# Tuning a minibinder against a Pseudomonas AbiEi family antitoxin

The target was a type IV toxin-antitoxin system AbiEi family antitoxin domain-containing protein from Pseudomonas.

Target sequence: MSKLPLKAKVVLCGKSPFDLESPEFNTETTDEALRAFGLEWVDADGDLGRIVFSIPERALLELCDGVSDASLVYEVDALMQGADTLRPQRVSMLLQHCTSIKAKRLFLALAERHKHAWLAHVSLDGVYLGKGKRCLVPGGHLNPTYQITLPADLDEHLG

Starting binder: MVLPPFYSIGGRLTARAILVVPREYLDELREVVPEEDLEERGDYVLIPTEVEFDPRRGELRARFGDVSFLIEPERIDPEDGEIIARLTRVN

Computed backbone of the complex, before any changes:
Amino acid sequence: MSKLPLKAKVVLCGKSPFDLESPEFNTETTDEALRAFGLEWVDADGDLGRIVFSIPERALLELCDGVSDASLVYEVDALMQGADTLRPQRVSMLLQHCTSIKAKRLFLALAERHKHAWLAHVSLDGVYLGKGKRCLVPGGHLNPTYQITLPADLDEHLG
Amino acid sequence: MVLPPFYSIGGRLTARAILVVPREYLDELREVVPEEDLEERGDYVLIPTEVEFDPRRGELRARFGDVSFLIEPERIDPEDGEIIARLTRVN
Repeated sequence: MSKLPLKAKVVLCGKSPFDLESPEFNTETTDEALRAFGLEWVDADGDLGRIVFSIPERALLELCDGVSDASLVYEVDALMQGADTLRPQRVSMLLQHCTSIKAKRLFLALAERHKHAWLAHVSLDGVYLGKGKRCLVPGGHLNPTYQITLPADLDEHLG
Repeated sequence: MVLPPFYSIGGRLTARAILVVPREYLDELREVVPEEDLEERGDYVLIPTEVEFDPRRGELRARFGDVSFLIEPERIDPEDGEIIARLTRVN
């Protein structure tokens, strides 16, 4: 089997849905500030340097913001199903700084759907969820609490 | 500005990405990438993918079905979230 290298550009997807003026833009950002905004890191060898990544609470909101069709809803729903240990204080802080109404509504609707215990301890103080219904995908059923439609066949994809 | 494109769910560090590959590799890519995931754009082919970082090996990888490529960065533009790299099939 040939191992001939392919030359490529890898474009990492996703913009942050958070209005944190914050560690992502500040070259002098401290480790404490990164963690306060739901970011952690590992040091990589060589030219990669530090790989910064989102904690699960932040990551799920970022993934919800990126949803554009039903297949992505199924993927995020499966991840939310397994997210039974999220820390409600972290979730509350991130919701307060999240500017994407879609991301917030979808996140909360999926968490409610899976009946996660941590959800009861999340504060929505200072969290703007917008007005009116949001239709995320065609042909779904409404989550009445958060006024966003989910795919009607969502249970069929949990597998 | 650089967003943190990786996330840790289930103990794996992954990121959603698009590979931008010169069209000259299209025939080779068709052997491992489903046709519906190959979007031809002029001199390039765009391929949605997920990349995984292995912190123990310090390696980035992309997987298409059972085939994996090692991503060897040559230049990183953190502001745009872009990595110029060489991809080598490892299995």

All structures and binding effects described here came from computation rather than measurement.

## The N-terminal loop and the binder's strands

In trial 1, P5G in the binder's N-terminal loop was predicted to strongly favor binding. Pro5 had rested against the target's Leu12, whereas glycine only grazed the target's Cys13 and Gly14. The binder's Leu13 also reached the target's Val42. Glycine permits backbone angles that proline forbids, so the loop may have settled more comfortably. The change was kept.

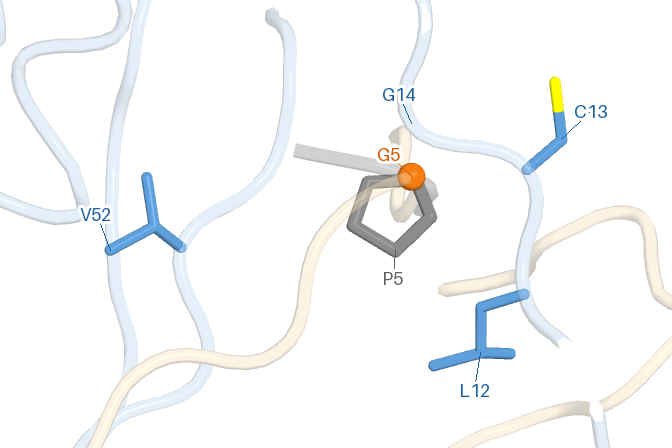
P5G beside the target's Leu12, Cys13 and Gly14, with the old side chain gray, the new one orange and target residues blue. Each close-up shows one of several predicted models, with close polar atoms joined by dashes; the text follows the consensus of the predictions, so the two can differ.

After L13F and L87F in trial 2, the binder showed a loss in predicted affinity relative to the best design so far. In strand 2, Phe13 kept leucine's contact with the target's Phe53 but lost Val42. In strand 7, Phe87 spread beyond the target's Ala8 to Leu6 and Val10. The salt bridge from the binder's Arg16 to the target's Glu75 also disappeared. Either ring may have been too bulky, and both changes were dropped.

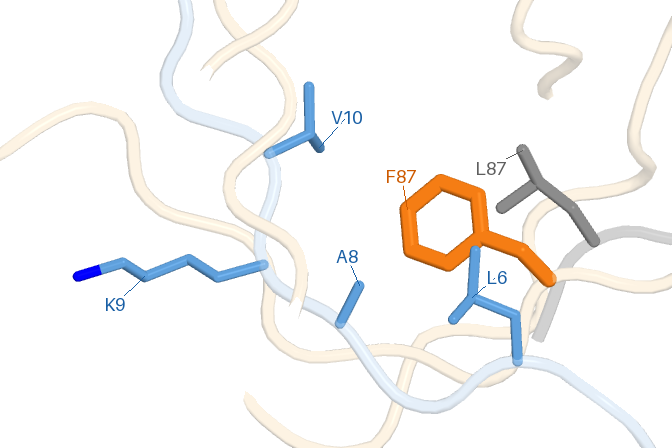
L87F with the target's Leu6, Ala8 and Val10.

Calculations for trial 3 indicated that T49R strongly disfavored complex formation. Neither threonine nor arginine at this strand 4 position touched the target steadily, yet the binder lost the salt bridges from Arg16 to the target's Glu75 and from Glu82 to the target's Lys9. The long, charged side chain may have disturbed the binder itself, though local contacts gave no explanation.

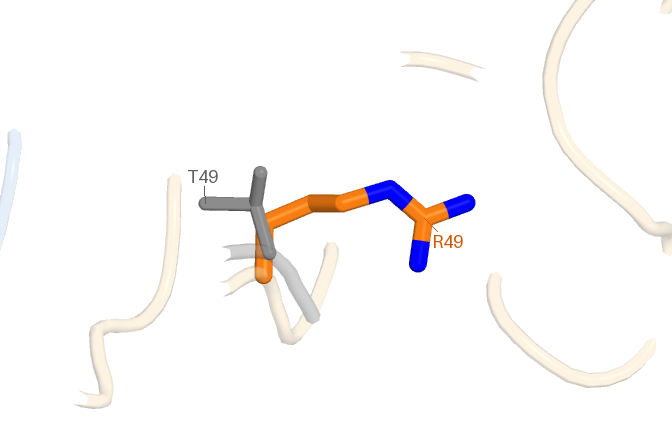
T49R, with no target residue near enough to be drawn.

The S8A variant of trial 4 was modelled as a worse binder than the best design so far. Like serine, alanine in strand 1 lay against the target's Phe53 and made a backbone hydrogen bond to its Ser54. Elsewhere, the binder's Glu82 lost its salt bridge. The serine hydroxyl may have supported the local structure, but the unchanged contacts at this position left the cause open.

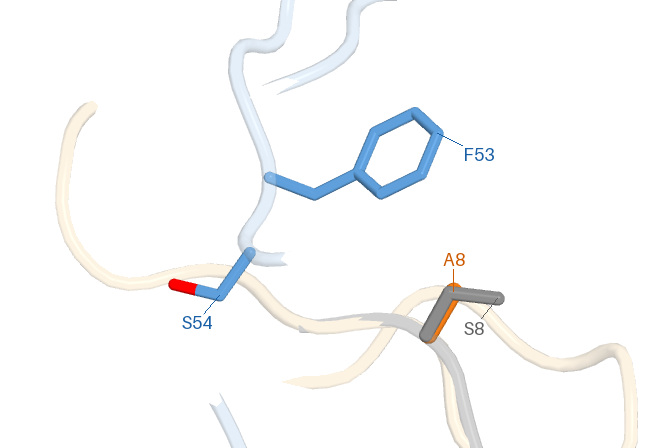
S8A next to the target's Phe53 and Ser54.

## The target's helical face and neighboring surfaces

In trial 5, Y7R in strand 1 of the binder was predicted to favor binding. Tyr7 had leaned on the target's helical residues Ala59 and Leu63. Arginine preserved those contacts and added a salt bridge to the target's Glu62. It probably suited this spot because its hydrocarbon stem could cover the nonpolar surface while its charged tip reached the acid. Arg7 was carried forward alongside Gly5.

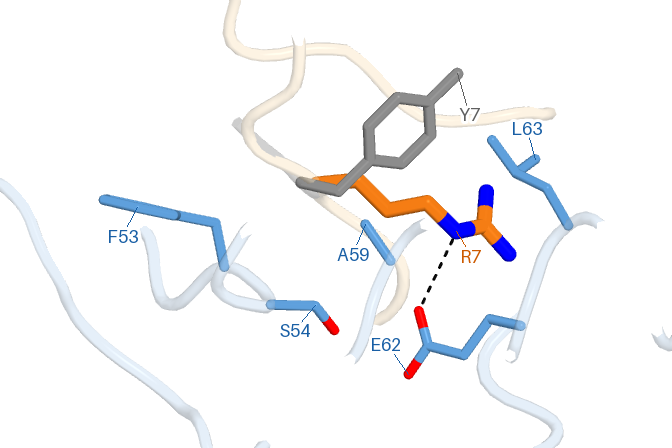
Y7R with the target's Ala59, Glu62 and Leu63.

With G5M and L60F in trial 6, computed affinity fell below that of the best design so far. Met5 left the target's Cys13 and Gly14 and merely brushed its Val52, while the binder's Val2 and Leu3 lost their packing on the target's Val52 and Leu12, respectively. In strand 5, Phe60 touched the target's Ile51 instead of Leu48. Either the rearranged loop or the exchanged contact could have been responsible.

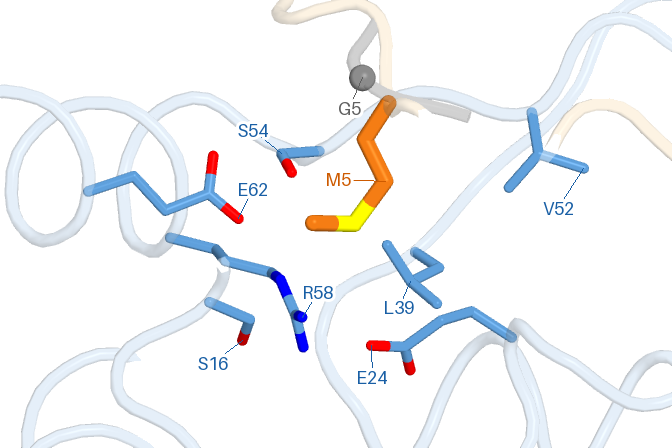
G5M with nearby target residues, including Ser16, Leu39 and Val52.

For trial 7, the calculations indicated that L13F with I84M disfavored complex formation. Met84 lay along the target's Lys9, as isoleucine had in strand 7. Phe13 again kept the target's Phe53 but lost Val42, and the binder's Arg16 again lost its salt bridge. The repetition cast suspicion on the ring at position 13, although it was never tested alone.

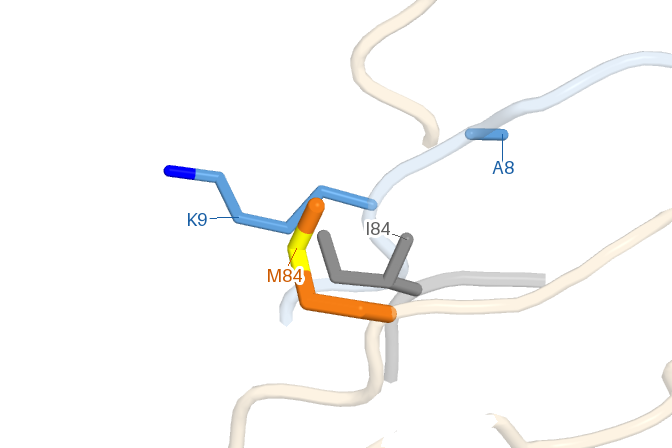
I84M beside the target's Ala8 and Lys9.

In trial 8, the T49A variant looked neither better nor worse in predicted binding than the best design so far. Alanine, like threonine, made no lasting contact with the target. Threonine therefore seemed dispensable, which suggested that trial 3 had reflected the size or charge of arginine. Thr49 stayed.

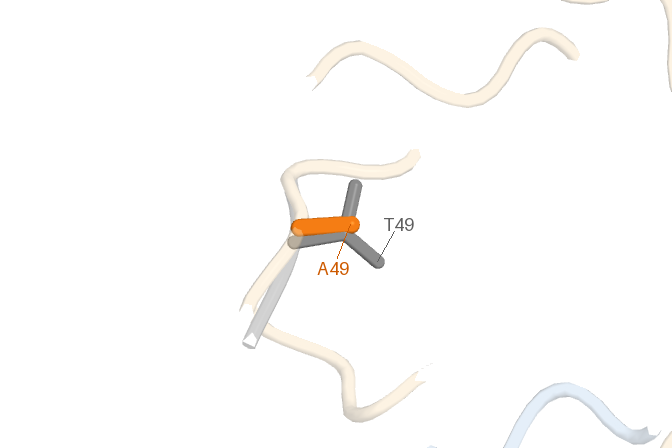
T49A, with no target residue within drawing range.

In trial 9, I9F in strand 1 was predicted to disfavor binding. Ile9 had nestled against the target's Ala59, Leu60 and Leu79, and phenylalanine retained these while also reaching Leu63. Touching more of the target was no guarantee of a better fit: the rigid ring may have crowded a patch that suited isoleucine, which also favors strand geometry.

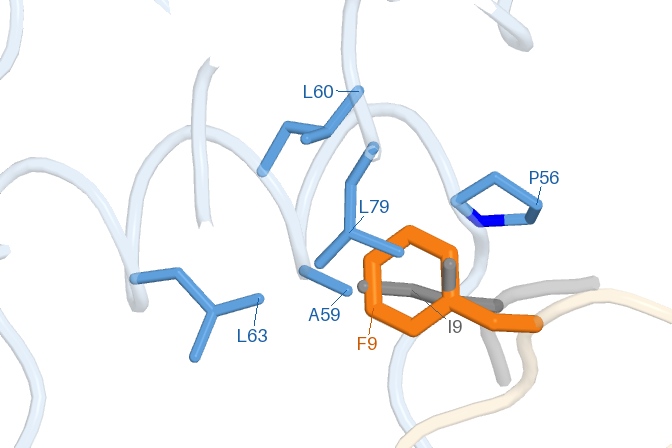
I9F among the target's Ala59, Leu60, Leu63 and Leu79.

## Hydrophobic contacts around the target's strands and Leu48 loop

After A17V and I76T in trial 10, the binder was expected to have lower affinity than the best design so far. In strand 2, Val17 added the target's Val10 to alanine's contact with Leu12. In strand 6, the smaller, more polar Thr76 gave up isoleucine's hold on the target's Asp47 and Leu48. That lost packing was a plausible cause, but crowding by valine could not be excluded.

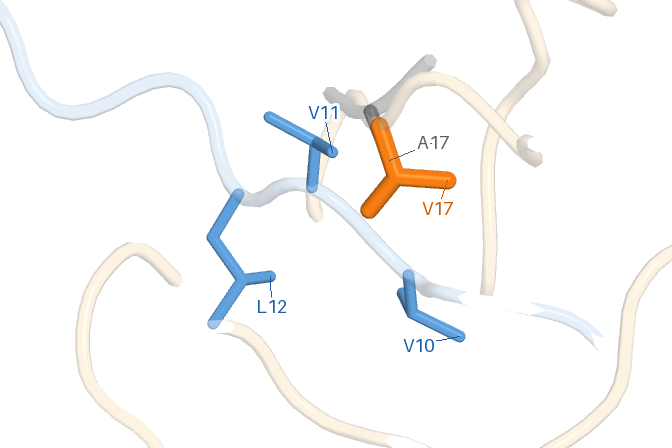
A17V with the target's Val10, Val11 and Leu12.

The calculations for trial 11 indicated that L13I with P22A favored complex formation. Ile13 touched the target's Val42 and Phe53, just as leucine had. Pro22 had only skimmed the target's Lys7, and alanine made no steady contact. The binder's Arg89 also gained a contact with the target's Met1. Both changes lay in strand 2, which a beta-branched residue or the removal of proline might have steadied, but neither could be credited separately. Both were kept.

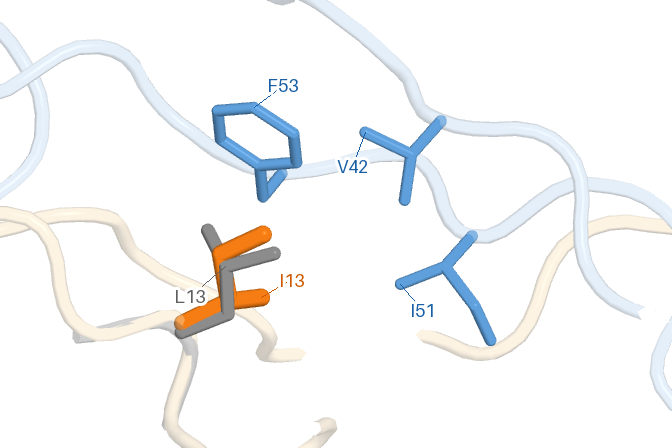
L13I with the target's Val42, Ile51 and Phe53.

The L60E variant of trial 12 was modelled as a far worse binder than the best design so far. The binder's Leu60 had packed against the target's Leu48, and with glutamate the complex could not be placed reliably. New contacts were therefore unknown, but burying a carboxylate in nonpolar surroundings would be costly for either the interface or the binder's fold.

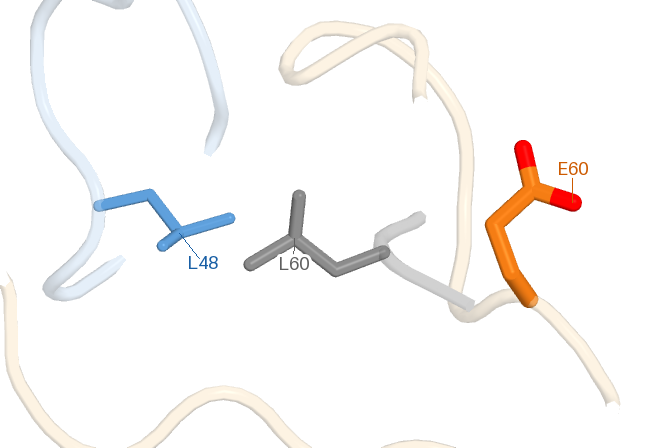
L60E near the target's Leu48, with the variant superimposed on the earlier design's pose.

In trial 13, I13L together with L87M was predicted to disfavor binding. The restored Leu13 touched the target's Phe53 but missed Val42, although it had reached both in earlier designs. Met87 kept the backbone hydrogen bond to the target's Leu6 and the contact with Ala8, but no longer packed against Leu6. The binder's Glu82 also lost its salt bridge. Looser packing at either position could have contributed.

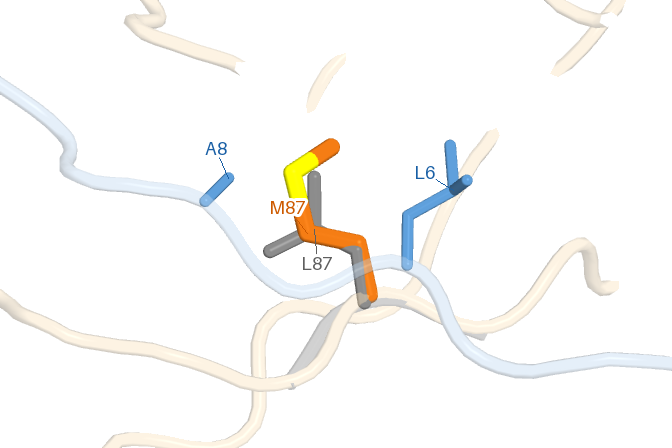
L87M beside the target's Leu6 and Ala8.

## Charged contacts, loops and the edge of the interface

After R7N and E82S in trial 14, the binder showed a large loss in predicted affinity against the best design so far. The short, neutral Asn7 still touched the target's Ala59 but lost Leu63 and the salt bridge to Glu62. In strand 7, Ser82 contacted the target's Lys9 and Val11 but could not replace glutamate's charge pairing with Lys9. The bridge from the binder's Arg16 vanished too. The result suggested that these charge pairs mattered collectively, without revealing their individual shares.

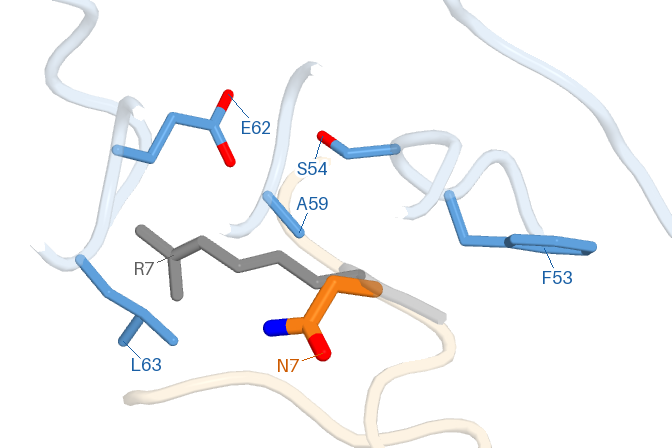
R7N with the target's Ala59, Glu62 and Leu63.

In trial 15, the calculations indicated that G81R strongly disfavored complex formation. Gly81, in strand 7, had made a backbone hydrogen bond to the target's Leu12. Arginine lost that bond and found no steady partner, and the binder shifted on the target. This position probably needed glycine's small size or backbone freedom for the strands to pair closely.

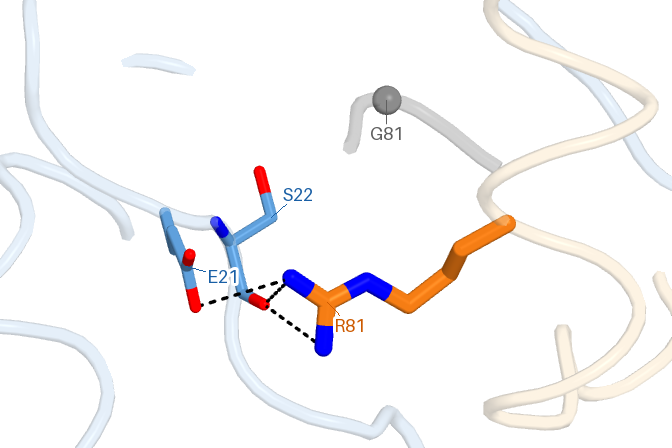
G81R with the target's Glu21 and Ser22, showing the old binder superimposed on the new pose.

The G5Y variant of trial 16 looked, in the predictions, like a far worse binder than the best design so far. Tyrosine pressed against the target's Leu12 and Cys13, where glycine had made little contact. However, the binder's Pro4 lost the target's Leu12, and its Arg16 and Glu82 lost their salt bridges. Together with the proline and methionine variants, this suggested that the loop did best with a small, flexible residue here.

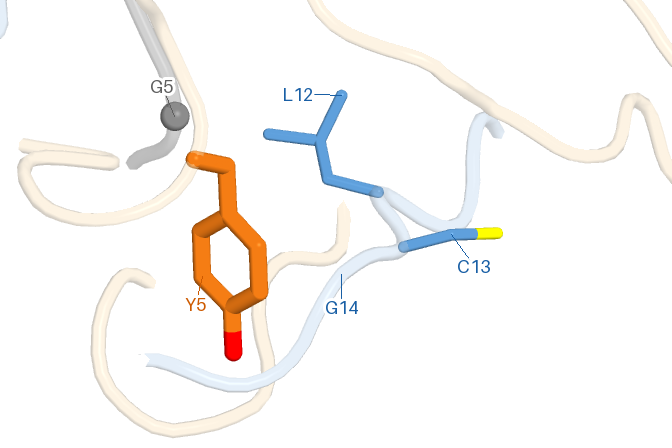
G5Y against the target's Leu12, Cys13 and Gly14.

In trial 17, L3E in the N-terminal loop was predicted to strongly disfavor binding. The binder's Leu3 had covered the target's Leu12, and the glutamate variant yielded no trustworthy arrangement of the complex. Leucine may have anchored the loop through nonpolar packing that a charged side chain could not supply.

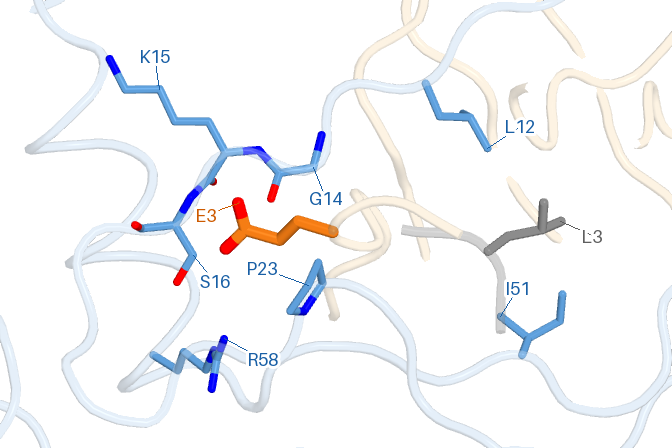
L3E near the target's Leu12, Gly14 and Ile51, with the variant superimposed on the earlier design's pose.

After E28H in trial 18, computed affinity was about level with that of the best design so far. Glu28, in the binder's first helix, had no steady target contact. Histidine touched the target's Ser2, while the binder's Arg89 let go of the target's Met1. These peripheral contacts apparently mattered little or offset each other, and the change was not kept.

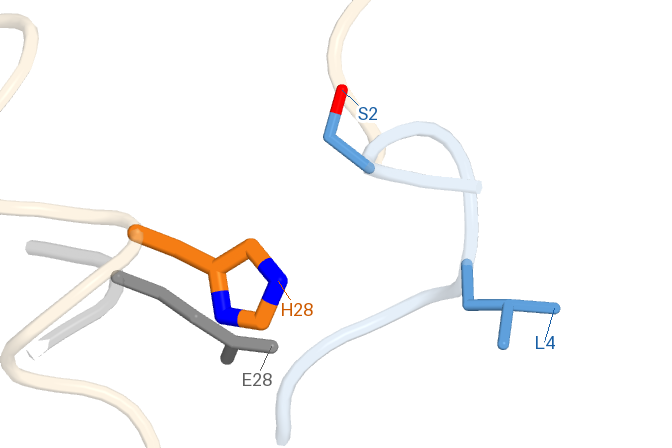
E28H near the target's Ser2 and Leu4.

## What this target wants from a binder

The best design overall came from trial 11 and carried P5G, Y7R, L13I and P22A. It was predicted to bind far better than the starting design, with a confidently modelled interface.

Final binder: MVLPGFRSIGGRITARAILVVAREYLDELREVVPEEDLEERGDYVLIPTEVEFDPRRGELRARFGDVSFLIEPERIDPEDGEIIARLTRVN

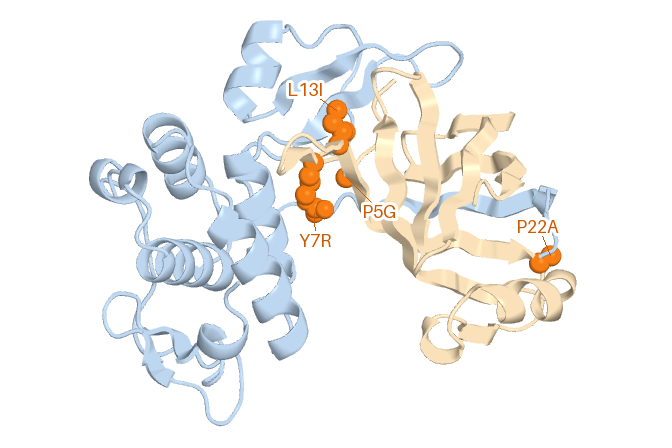
The final complex, with the target pale blue, the binder pale orange and side chains that differ from the start as orange spheres.

The modelled interface rested on backbone pairing. The binder's Ile18, Val20, Gly81, Ile83, Ala85 and Leu87 bonded to the target's stretch from Leu6 to Leu12, while its Phe6 and Ser8 bonded to the target's Ser54. The predictions favored glycine at binder positions 5 and 81, and serine over alanine at position 8.

Around that framework, they favored medium-sized aliphatic side chains on the binder: Leu3 on the target's Leu12, Ile9 on its helical patch and Leu60 on its Leu48. Evidence for Ile13, Ile76 and Leu87 pointed the same way but came only from paired changes. The favored designs also matched charges, with the binder's Arg7, Arg16 and Glu82 facing the target's Glu62, Glu75 and Lys9, respectively. Of these, only Arg7 was supported by a change made alone.

The predictions argued against acids at binder positions 3 and 60, arginine at 49 and 81, and aromatic rings at 5, 9 and probably 13. Overall, they favored close strand pairing, snug nonpolar packing and complementary charges over added bulk.